The target is an ATPase from Betaproteobacteria, possibly a single domain of the full protein.

Target sequence: MSINKKPSGGQTVSHDRPLFEQDVDAYKAKGKLSEPTVCPQCGAVYHAGRWQWSEAPASADREACPACHRINDNFPAGFVTLDGPFFNTHSEDIRRLIQNHADHERTEHPLKRIIALENKDGAMLVTTTDTHLARGIGEAVRHAYQGDLKVDHISGESSVRVHWHR

Starting binder, the first parent sequence: NEELLKKFKEFLKEKKERKKLIKIYTELIKDIDKKKTKDKGLIKLKIAAQNYIIEAEIFDDIIEDSYERALAQ

Structure prediction before any mutation:
Amino acid sequence: MSINKKPSGGQTVSHDRPLFEQDVDAYKAKGKLSEPTVCPQCGAVYHAGRWQWSEAPASADREACPACHRINDNFPAGFVTLDGPFFNTHSEDIRRLIQNHADHERTEHPLKRIIALENKDGAMLVTTTDTHLARGIGEAVRHAYQGDLKVDHISGESSVRVHWHR
Amino acid sequence: NEELLKKFKEFLKEKKERKKLIKIYTELIKDIDKKKTKDKGLIKLKIAAQNYIIEAEIFDDIIEDSYERALAQ
């Protein structure tokens, strides 16, 4: 009999992508959380199989939600990059649009958060706790300001890279 | 122009050095994964290495494309 402790996909460790996918999956709820569980950092409550903004009894279990885990570890699920001459002359308006979009999404989706906005060499990188938020940011910017939008989901990764250029 | 080409060559040299560090961090990540550890210090080190690799690759690609577009004019 064989004692093989490797994850699904056998013994081979292919390129770095399988390693990243394994690590990102640790931030998605795989096991059971008791219900209700409240996140002590943001106040989101796990109930009815999802995290939501609701009240919880004082006796609720306490566990950081997946978004707060990613924030604490600085481990993004989404990467949005913006660059180009138009971006550089309109960057404050674009930044406000991005923040407003994320704030709106957070009201209904506790796990959709911006981790950071970083400027580097005429580009901006927005990191998010959620892949759909990253895509939504790119689409919101493209909707308001047109430009070129590219979205890459890396096979074997639970992450997304979004690039907007104008 | 000459100045733009000089800056691009400097960037490419720096990119080569970042690629060497990316290789080192990639091997570090593999070594940590082999330990199958729950040591919080090693897990944080792995995450920092992963972030460095991802961000370096993203920015290197964007900046290189920017130089190539500028030099094509």

Everything below, structures and outcomes alike, is computed; nothing here has been measured in an assay.

## Asn51Tyr

So here's the deal with the Asn51Tyr variant: it is predicted to bind the target about as well as the parent sequence. Asn51 sits in the binder's second helix, where its side chain hydrogen-bonds to the backbone of the target's Asn74. Tyr51 gives that up and rests against the target's Asn74 and Pro76 instead, while the whole binder shifts a little. A plausible reading is that the ring's new contact surface roughly pays for the lost hydrogen bond. The parent sequence stays as it is, with Asn51.

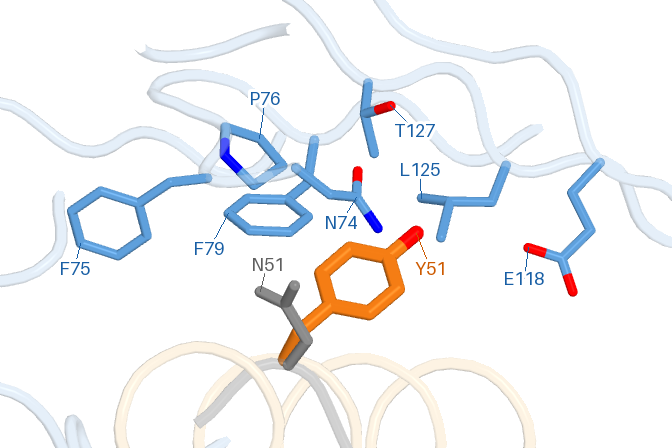
Close-up of Asn51Tyr, with the old side chain in gray, the new one in orange and target residues, including Asn74, Phe75 and Pro76, in blue. Only one of the repeated predictions is pictured each time, with dashes for its possible hydrogen bonds; the text goes by what most predictions agree on, which may be fewer bonds.

## Asp33Trp

Regarding the target, the Asp33Trp variant is predicted to be a far worse binder than the parent sequence. Asp33 lies in the binder's first helix, at the edge of the interface, with only a slight touch on the target's Leu19. With Trp33 the model no longer settles on a reliable placement, so there are no new contacts to trust. Trp is far bulkier than Asp and carries no charge, and perhaps this edge has no room for it. Asp33 stays.

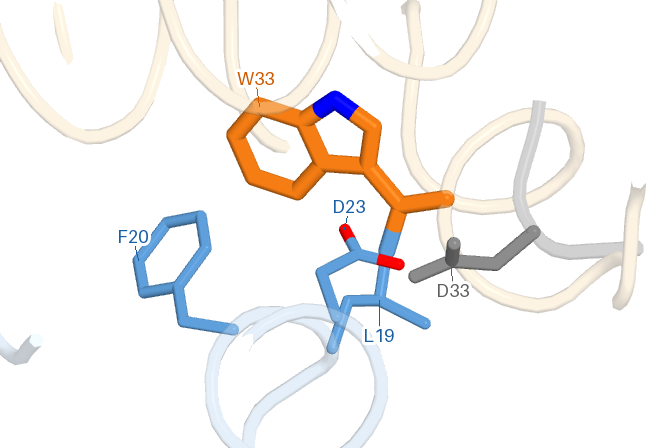
Close-up of Asp33Trp beside the target's Leu19, Phe20 and Asp23.

## Ile54Tyr and Ile58Val

With Ile54Tyr and Ile58Val present, the binder's hold on the target is expected to loosen. Both residues are in the second helix. In the parent sequence, Ile54 packs against the target's Phe79, and Ile58 nestles among the target's Phe79, Thr81 and Arg161. The variant has no dependable modelled position, so its contacts can't be read. One possibility is size: Tyr is larger than Ile and Val is smaller, so both could disturb a close greasy fit. The two mutations came together, so neither can be blamed alone. Both isoleucines stay.

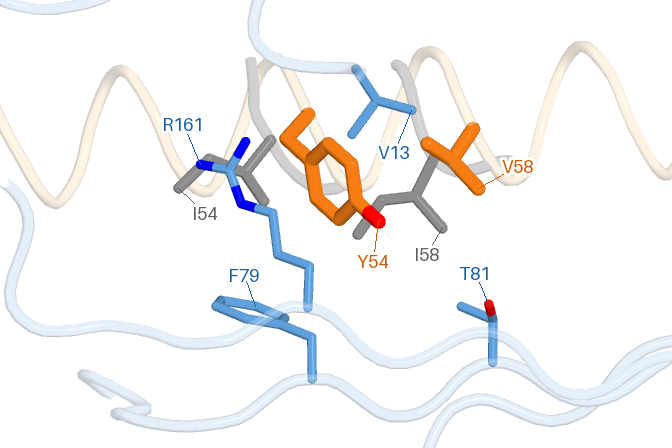
Close-up of Ile54Tyr and Ile58Val near the target's Phe79, Thr81 and Arg161.

## Ile24Glu and Phe59Tyr

The predicted outcome of Ile24Glu and Phe59Tyr for engagement of the target is a large loss. Ile24, in the first helix, has no lasting contact with the target. Phe59, in the second, packs against the target's Lys120, Ala123 and Leu125. The variant's pose is too uncertain to show what replaces those contacts. Both mutations add polarity, Glu a full charge and Tyr a hydroxyl, and either could be costly where a greasy side chain was buried. The pair doesn't reveal which matters more. The parent sequence is unchanged.

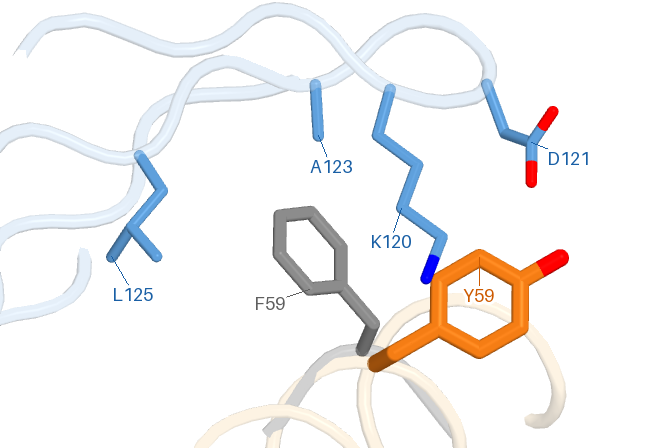
Close-up of Phe59Tyr, the variant laid onto the earlier design's pose, near the target's Lys120, Ala123 and Leu125.

## Gln50Asn and Ile54Lys

The affinity of the Gln50Asn and Ile54Lys variant probably sinks below that of the parent sequence. Gln50 and Ile54 are one turn apart on the second helix. Gln50 lies against the target's Phe20, and Ile54 against the target's Phe79. Once more the model finds no trustworthy arrangement for the new side chains. Lys54 puts a positive charge where a greasy residue met an aromatic ring, which may explain part of the drop, though the shorter Asn50 could contribute too. Neither mutation is carried forward.

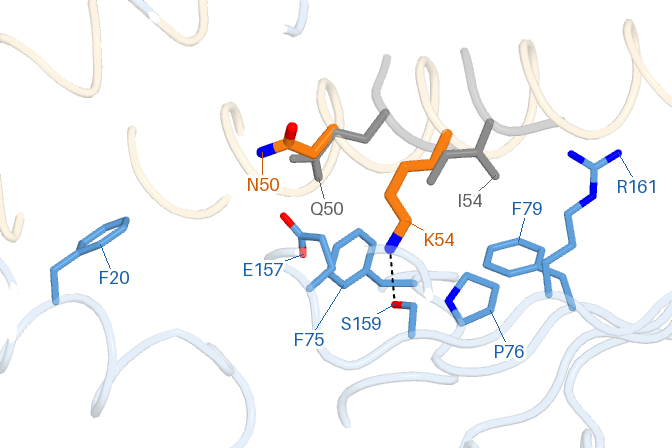
Close-up of Gln50Asn and Ile54Lys near the target's Phe20, Phe75 and Phe79.

## Glu55Lys

So here's the deal with the Glu55Lys variant: it is predicted to bind the target better than the parent sequence. Glu55, in the second helix, packs on the target's Leu125 but also sits close to the target's Glu118, and two negative charges repel. Lys55 keeps the contact with Leu125 and forms a salt bridge with Glu118. Turning a repulsion into an attraction is the likely reason, and since this mutation is alone, the gain is its own. The pose shifts slightly. Lys55 joins the parent sequence.

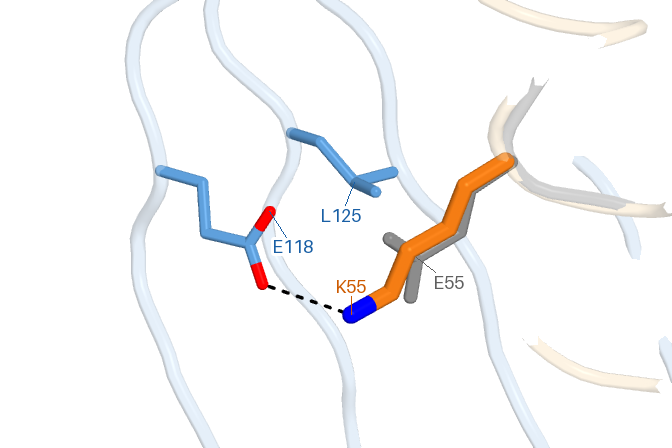
Close-up of Glu55Lys, the old binder laid onto the new pose, with the target's Glu118 and Leu125.

## Asp61Glu and Ser66Arg

Regarding the target, the Asp61Glu and Ser66Arg variant is predicted to be a far better binder than the parent sequence. Both positions are toward the end of the second helix, and neither Asp61 nor Ser66 has a steady contact with the target. Glu61 forms salt bridges with the target's Lys150 and Arg161. Arg66 forms one with the target's Asp83, and its side chain also hydrogen-bonds to the backbone of Asp121. The binder shifts, and Ile62 loses its contact with Asp83. The new charge pairs probably drive the gain, but the two mutations can't be separated here. Both are carried forward.

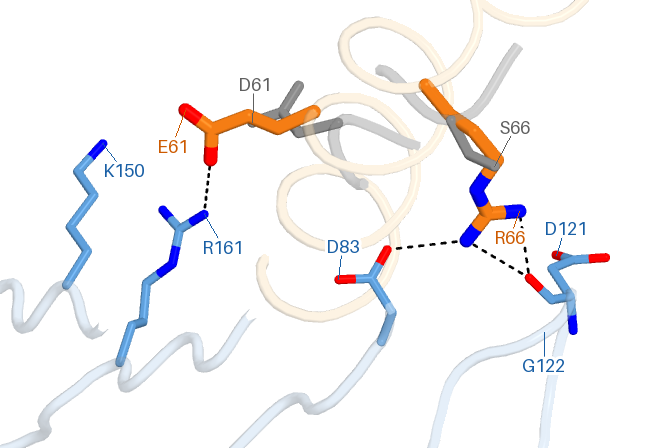
Close-up of Asp61Glu and Ser66Arg with the target's Asp83, Asp121, Lys150 and Arg161.

## Lys38His and Lys40Gly

With Lys38His and Lys40Gly present, the binder's hold on the target is expected to loosen greatly. Lys38 is in the loop between the helices, and Lys40 is at the start of the second helix. Neither has a steady contact with the target, and neither do His38 and Gly40. The pose moves, yet the listed contacts don't explain so large a drop. The lesson is a modest one: a residue can matter to the prediction without touching the target. Both lysines stay.

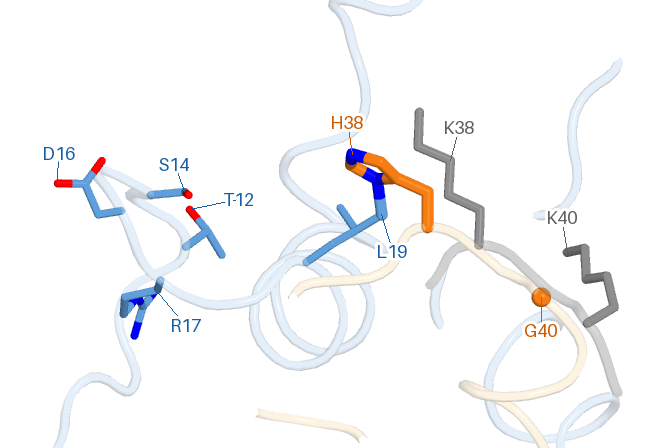
Close-up of Lys38His and Lys40Gly near the target's Asp16, Arg17 and Leu19.

## Glu57Trp and Ile63Tyr

The predicted outcome of Glu57Trp and Ile63Tyr for engagement of the target is a large loss. Both belong to the second helix. Glu57 only brushes the target's Arg161, while Ile63 packs against the target's Asp121. The model can't place the variant with any certainty. Two larger aromatic side chains arrive at once, and Trp57 also removes a negative charge near a positive Arg. Bulk, lost charge or both may be to blame. The parent sequence keeps Glu57 and Ile63.

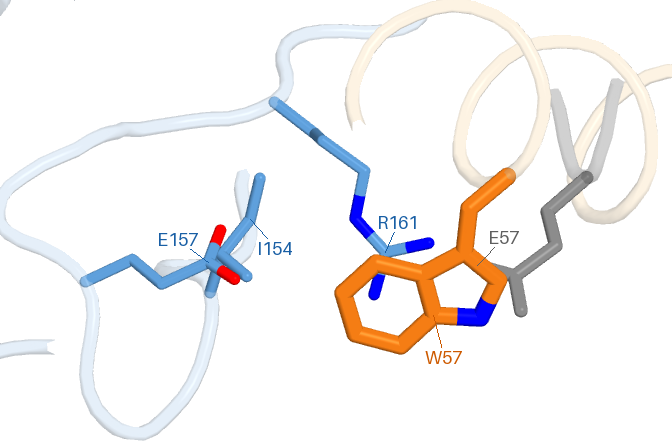
Close-up of Glu57Trp near the target's Ile154, Glu157 and Arg161.

## Ile47Lys and Glu57Leu

The affinity of the Ile47Lys and Glu57Leu variant probably sinks far below that of the parent sequence. Ile47, in the second helix, packs on the target's Phe75. Lys47 still does, and adds a salt bridge with the target's Asp73 and a hydrogen bond to Tyr27. Leu57 trades a faint touch on Arg161 for packing on Leu19. On paper that looks helpful, but the pose shifts: Glu61 loses its salt bridge with the target's Lys150, Arg69 leaves His165, and the binder's Arg18 comes close to the like-charged Lys120. Those side effects may outweigh the local gains. Neither mutation is kept.

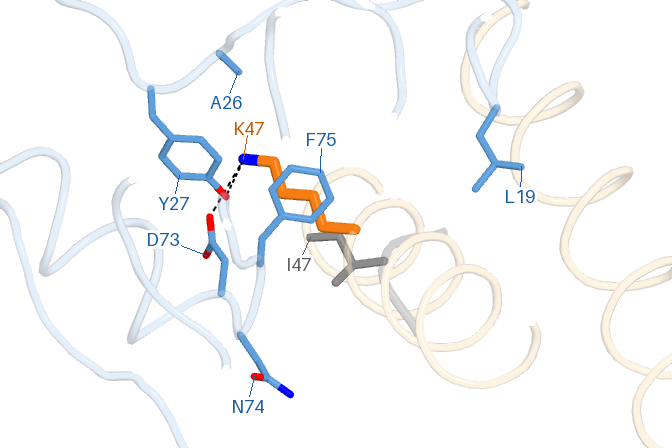
Close-up of Ile47Lys with the target's Tyr27, Asp73 and Phe75.

## Ile32Arg and Lys38Leu

So here's the deal with the Ile32Arg and Lys38Leu variant: it is predicted to bind the target worse than the parent sequence. Ile32 is in the first helix and Lys38 in the loop, and neither the old side chains nor the new ones hold a steady contact with the target. Elsewhere, as the pose shifts, Glu61 loses its salt bridge with the target's Lys150, while Ile54 gains packing on Arg161 and Arg69 gains a salt bridge with Asp148. That mixed ledger doesn't clearly account for the loss. The parent sequence stands.

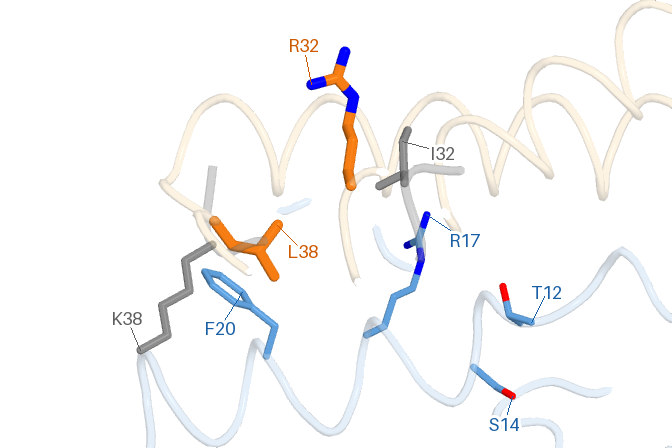
Close-up of Ile32Arg and Lys38Leu near the target's Ser14, Arg17 and Phe20.

## Ile62Gly and Arg66Ser

Regarding the target, the Ile62Gly and Arg66Ser variant is predicted to be a far worse binder than the parent sequence. Ile62 packs on the target's Thr81 and His163 from the second helix. One turn on, Arg66 holds its salt bridge with Asp83 and its hydrogen bond to the backbone of Asp121. The variant has no reliable pose. Gly62 has no side chain to pack, and Ser66 has no charge to offer Asp83, so both losses are plausible causes. Ile62 and Arg66 remain.

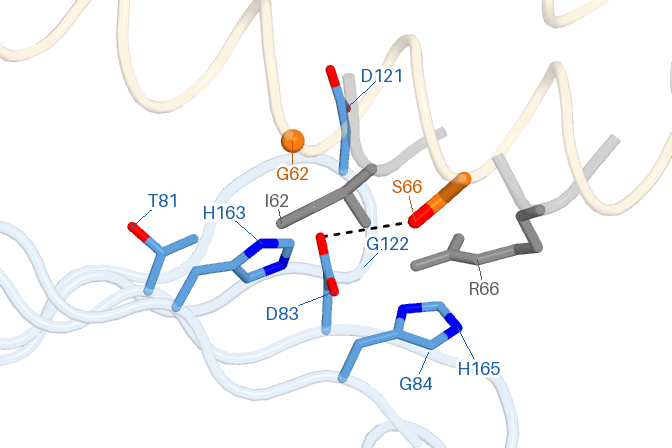
Close-up of Ile62Gly and Arg66Ser with the target's Thr81, Asp83, Asp121 and His163.

## Lys46Trp and Glu61Ala

With Lys46Trp and Glu61Ala present, the binder's hold on the target is expected to tighten. Lys46, near the start of the second helix, bridged to the target's Asp23 in the starting binder but has no steady contact in the current parent sequence. Trp46 packs on the target's Pro18, Phe20 and Phe75. Ala61 gives up the salt bridges with Lys150 and Arg161 and touches nothing steadily. The broad aromatic surface of Trp46 among greasy neighbors probably more than covers that cost, though the pair was never split. Ile54 also gains packing on Arg161 as the pose shifts. Both mutations are carried forward.

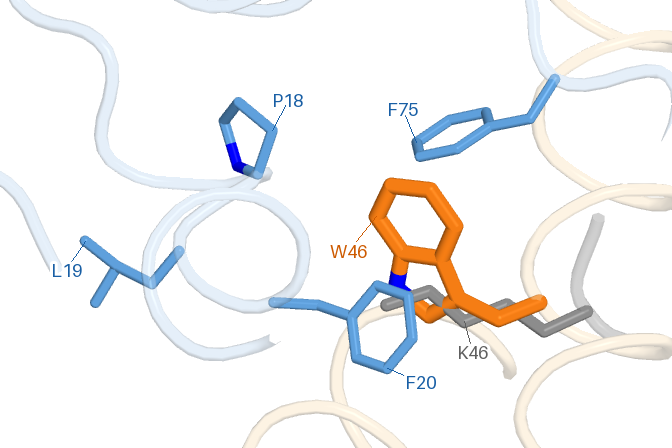
Close-up of Lys46Trp with the target's Pro18, Phe20 and Phe75.

## Lys36Asp

The predicted outcome of Lys36Asp for engagement of the target is essentially no change. Lys36, in the loop, has only a light touch on the target's Leu19 and Asp23. Asp36 has no steady contact, and Trp46 loses its packing on Pro18. Reversing the charge here seems to cost little, probably because the original contact was so slight. The parent sequence keeps Lys36.

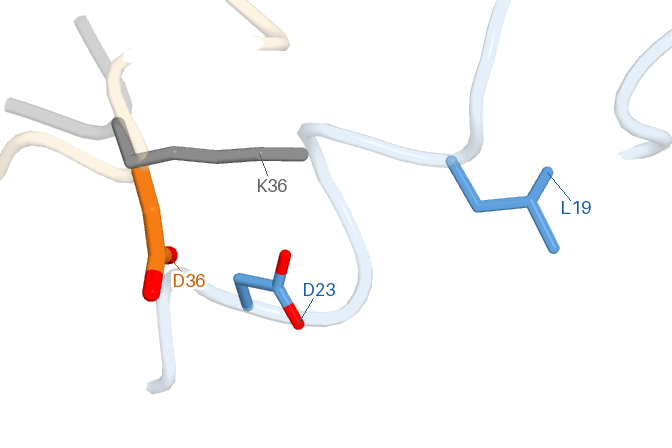
Close-up of Lys36Asp near the target's Leu19 and Asp23.

## Glu57Gln

The affinity of the Glu57Gln variant probably stays level with that of the parent sequence. Glu57, in the second helix, now forms a full salt bridge with the target's Arg161. Gln57 has no charge but still hydrogen-bonds to that same Arg, and Lys36 picks up packing on the target's Leu19. A polar partner for Arg161 may be enough here, with or without the charge. Glu57 stays.

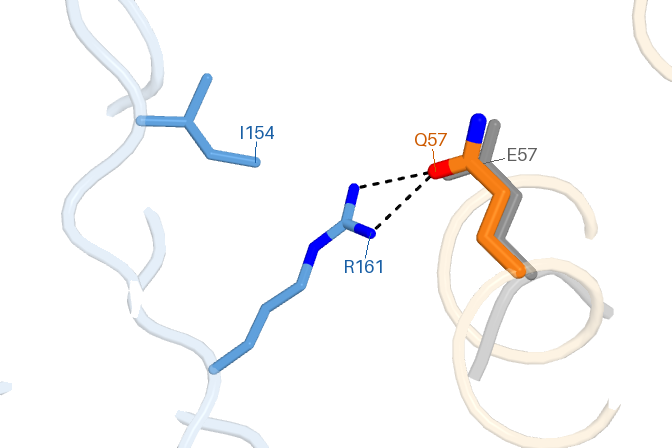
Close-up of Glu57Gln with the target's Ile154 and Arg161.

## Ile54Arg and Phe59Lys

So here's the deal with the Ile54Arg and Phe59Lys variant: it is predicted to bind the target far worse than the parent sequence. From the second helix, Ile54 packs on the target's Phe79 and Arg161, and Phe59 on Lys120 and Leu125. No dependable pose emerges for the replacements. Both put positive charge into greasy spots that already have a positive target residue alongside, so repulsion and lost packing are the likely troubles. Which mutation hurts more is unknown. Neither is adopted.

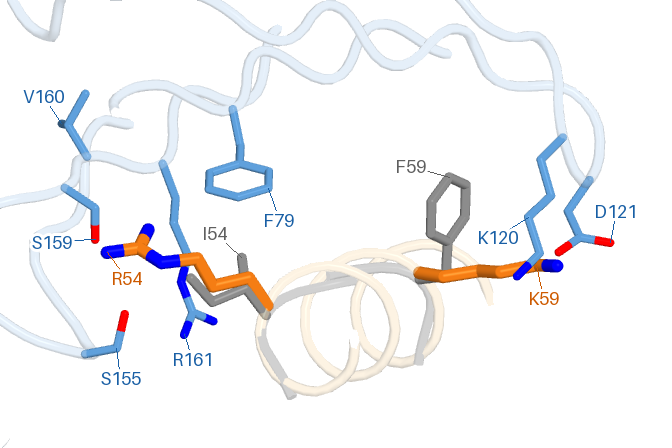
Close-up of Ile54Arg and Phe59Lys, the variant laid onto the earlier design's pose, near the target's Phe79, Lys120 and Arg161.

## Gln50Leu and Ile58Met

Regarding the target, the Gln50Leu and Ile58Met variant is predicted to be a far worse binder than the parent sequence. Both are in the second helix. Gln50 grazes the target's Phe75 and Ser159, and Leu50 packs on Phe75 more firmly. Met58 keeps all of Ile58's contacts with Phe79, Thr81 and Arg161. The trouble appears elsewhere: the pose shifts, Trp46 loses Pro18 and Phe75, and Ile54 loses Arg161. Leu50 may be competing with Trp46 for Phe75, but that is a guess. The parent sequence is unchanged.

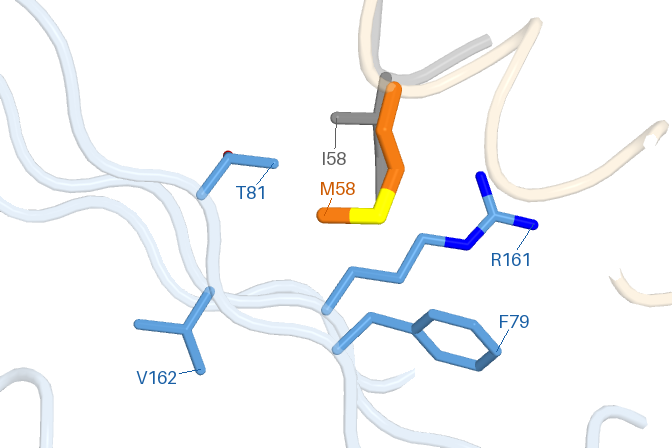
Close-up of Ile58Met with the target's Phe79, Thr81 and Arg161.

## The best design

The overall best is the parent sequence that emerged from Lys46Trp and Glu61Ala. Compared with the starting binder, it carries Lys46Trp, Glu55Lys, Asp61Ala and Ser66Arg, and it is predicted to bind far better.

Final binder: NEELLKKFKEFLKEKKERKKLIKIYTELIKDIDKKKTKDKGLIKLWIAAQNYIIKAEIFDAIIEDRYERALAQ

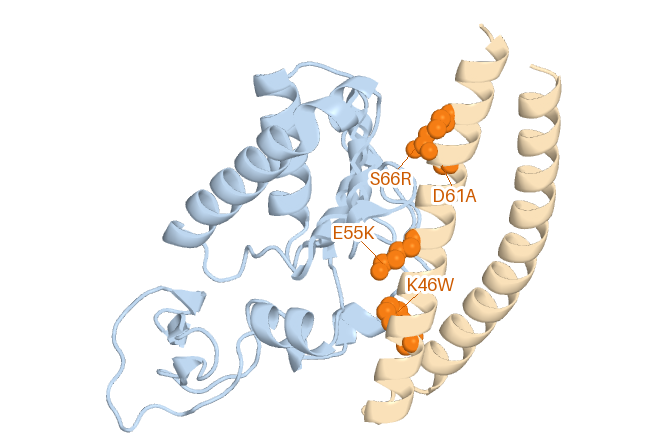
The whole final complex, with the target in pale blue, the binder in pale orange and the side chains that differ from the start as orange spheres.

## What this target wants from a binder

The predictions favor a second helix that does nearly all the work, with a greasy face framed by well-matched charges.

Along that face, Ile54, Ile58, Phe59 and Ile62 cover the target's Phe79, Thr81, Leu125 and His163, with Ile47 on Phe75 and Ile63 on Asp121. Every replacement tried at these positions belonged to a losing pair, so no single one is proven guilty, but keeping them greasy and close to their present size is the safer choice. Polar or charged side chains at 54 and 59 look especially doubtful.

Near the start of the helix, position 46 appears to suit a broad aromatic that can lie against Pro18, Phe20 and Phe75. Position 50, close by, is best left as Gln, since both Asn and Leu came in losing pairs.

Charge should answer charge. A positive residue at 55 to meet Glu118 is the clearest lesson, because it was tested alone. Arg66, facing Asp83, is well supported but always changed with a partner. At 57, Glu and Gln serve Arg161 about equally well, while Trp and Leu appeared only in losing pairs. Position 61 can apparently give up its salt bridges when Trp46 is present.

Some places are forgiving: Tyr at 51 and Asp at 36 changed little. Others deserve caution even with little or no target contact: Trp at 33 was costly by itself, and the paired changes at 38 and 40, and at 32 and 38, also lost ground. A new contact isn't automatically a gain, either. The predictions favor changes that add a partner without pulling the rest of the helix out of place.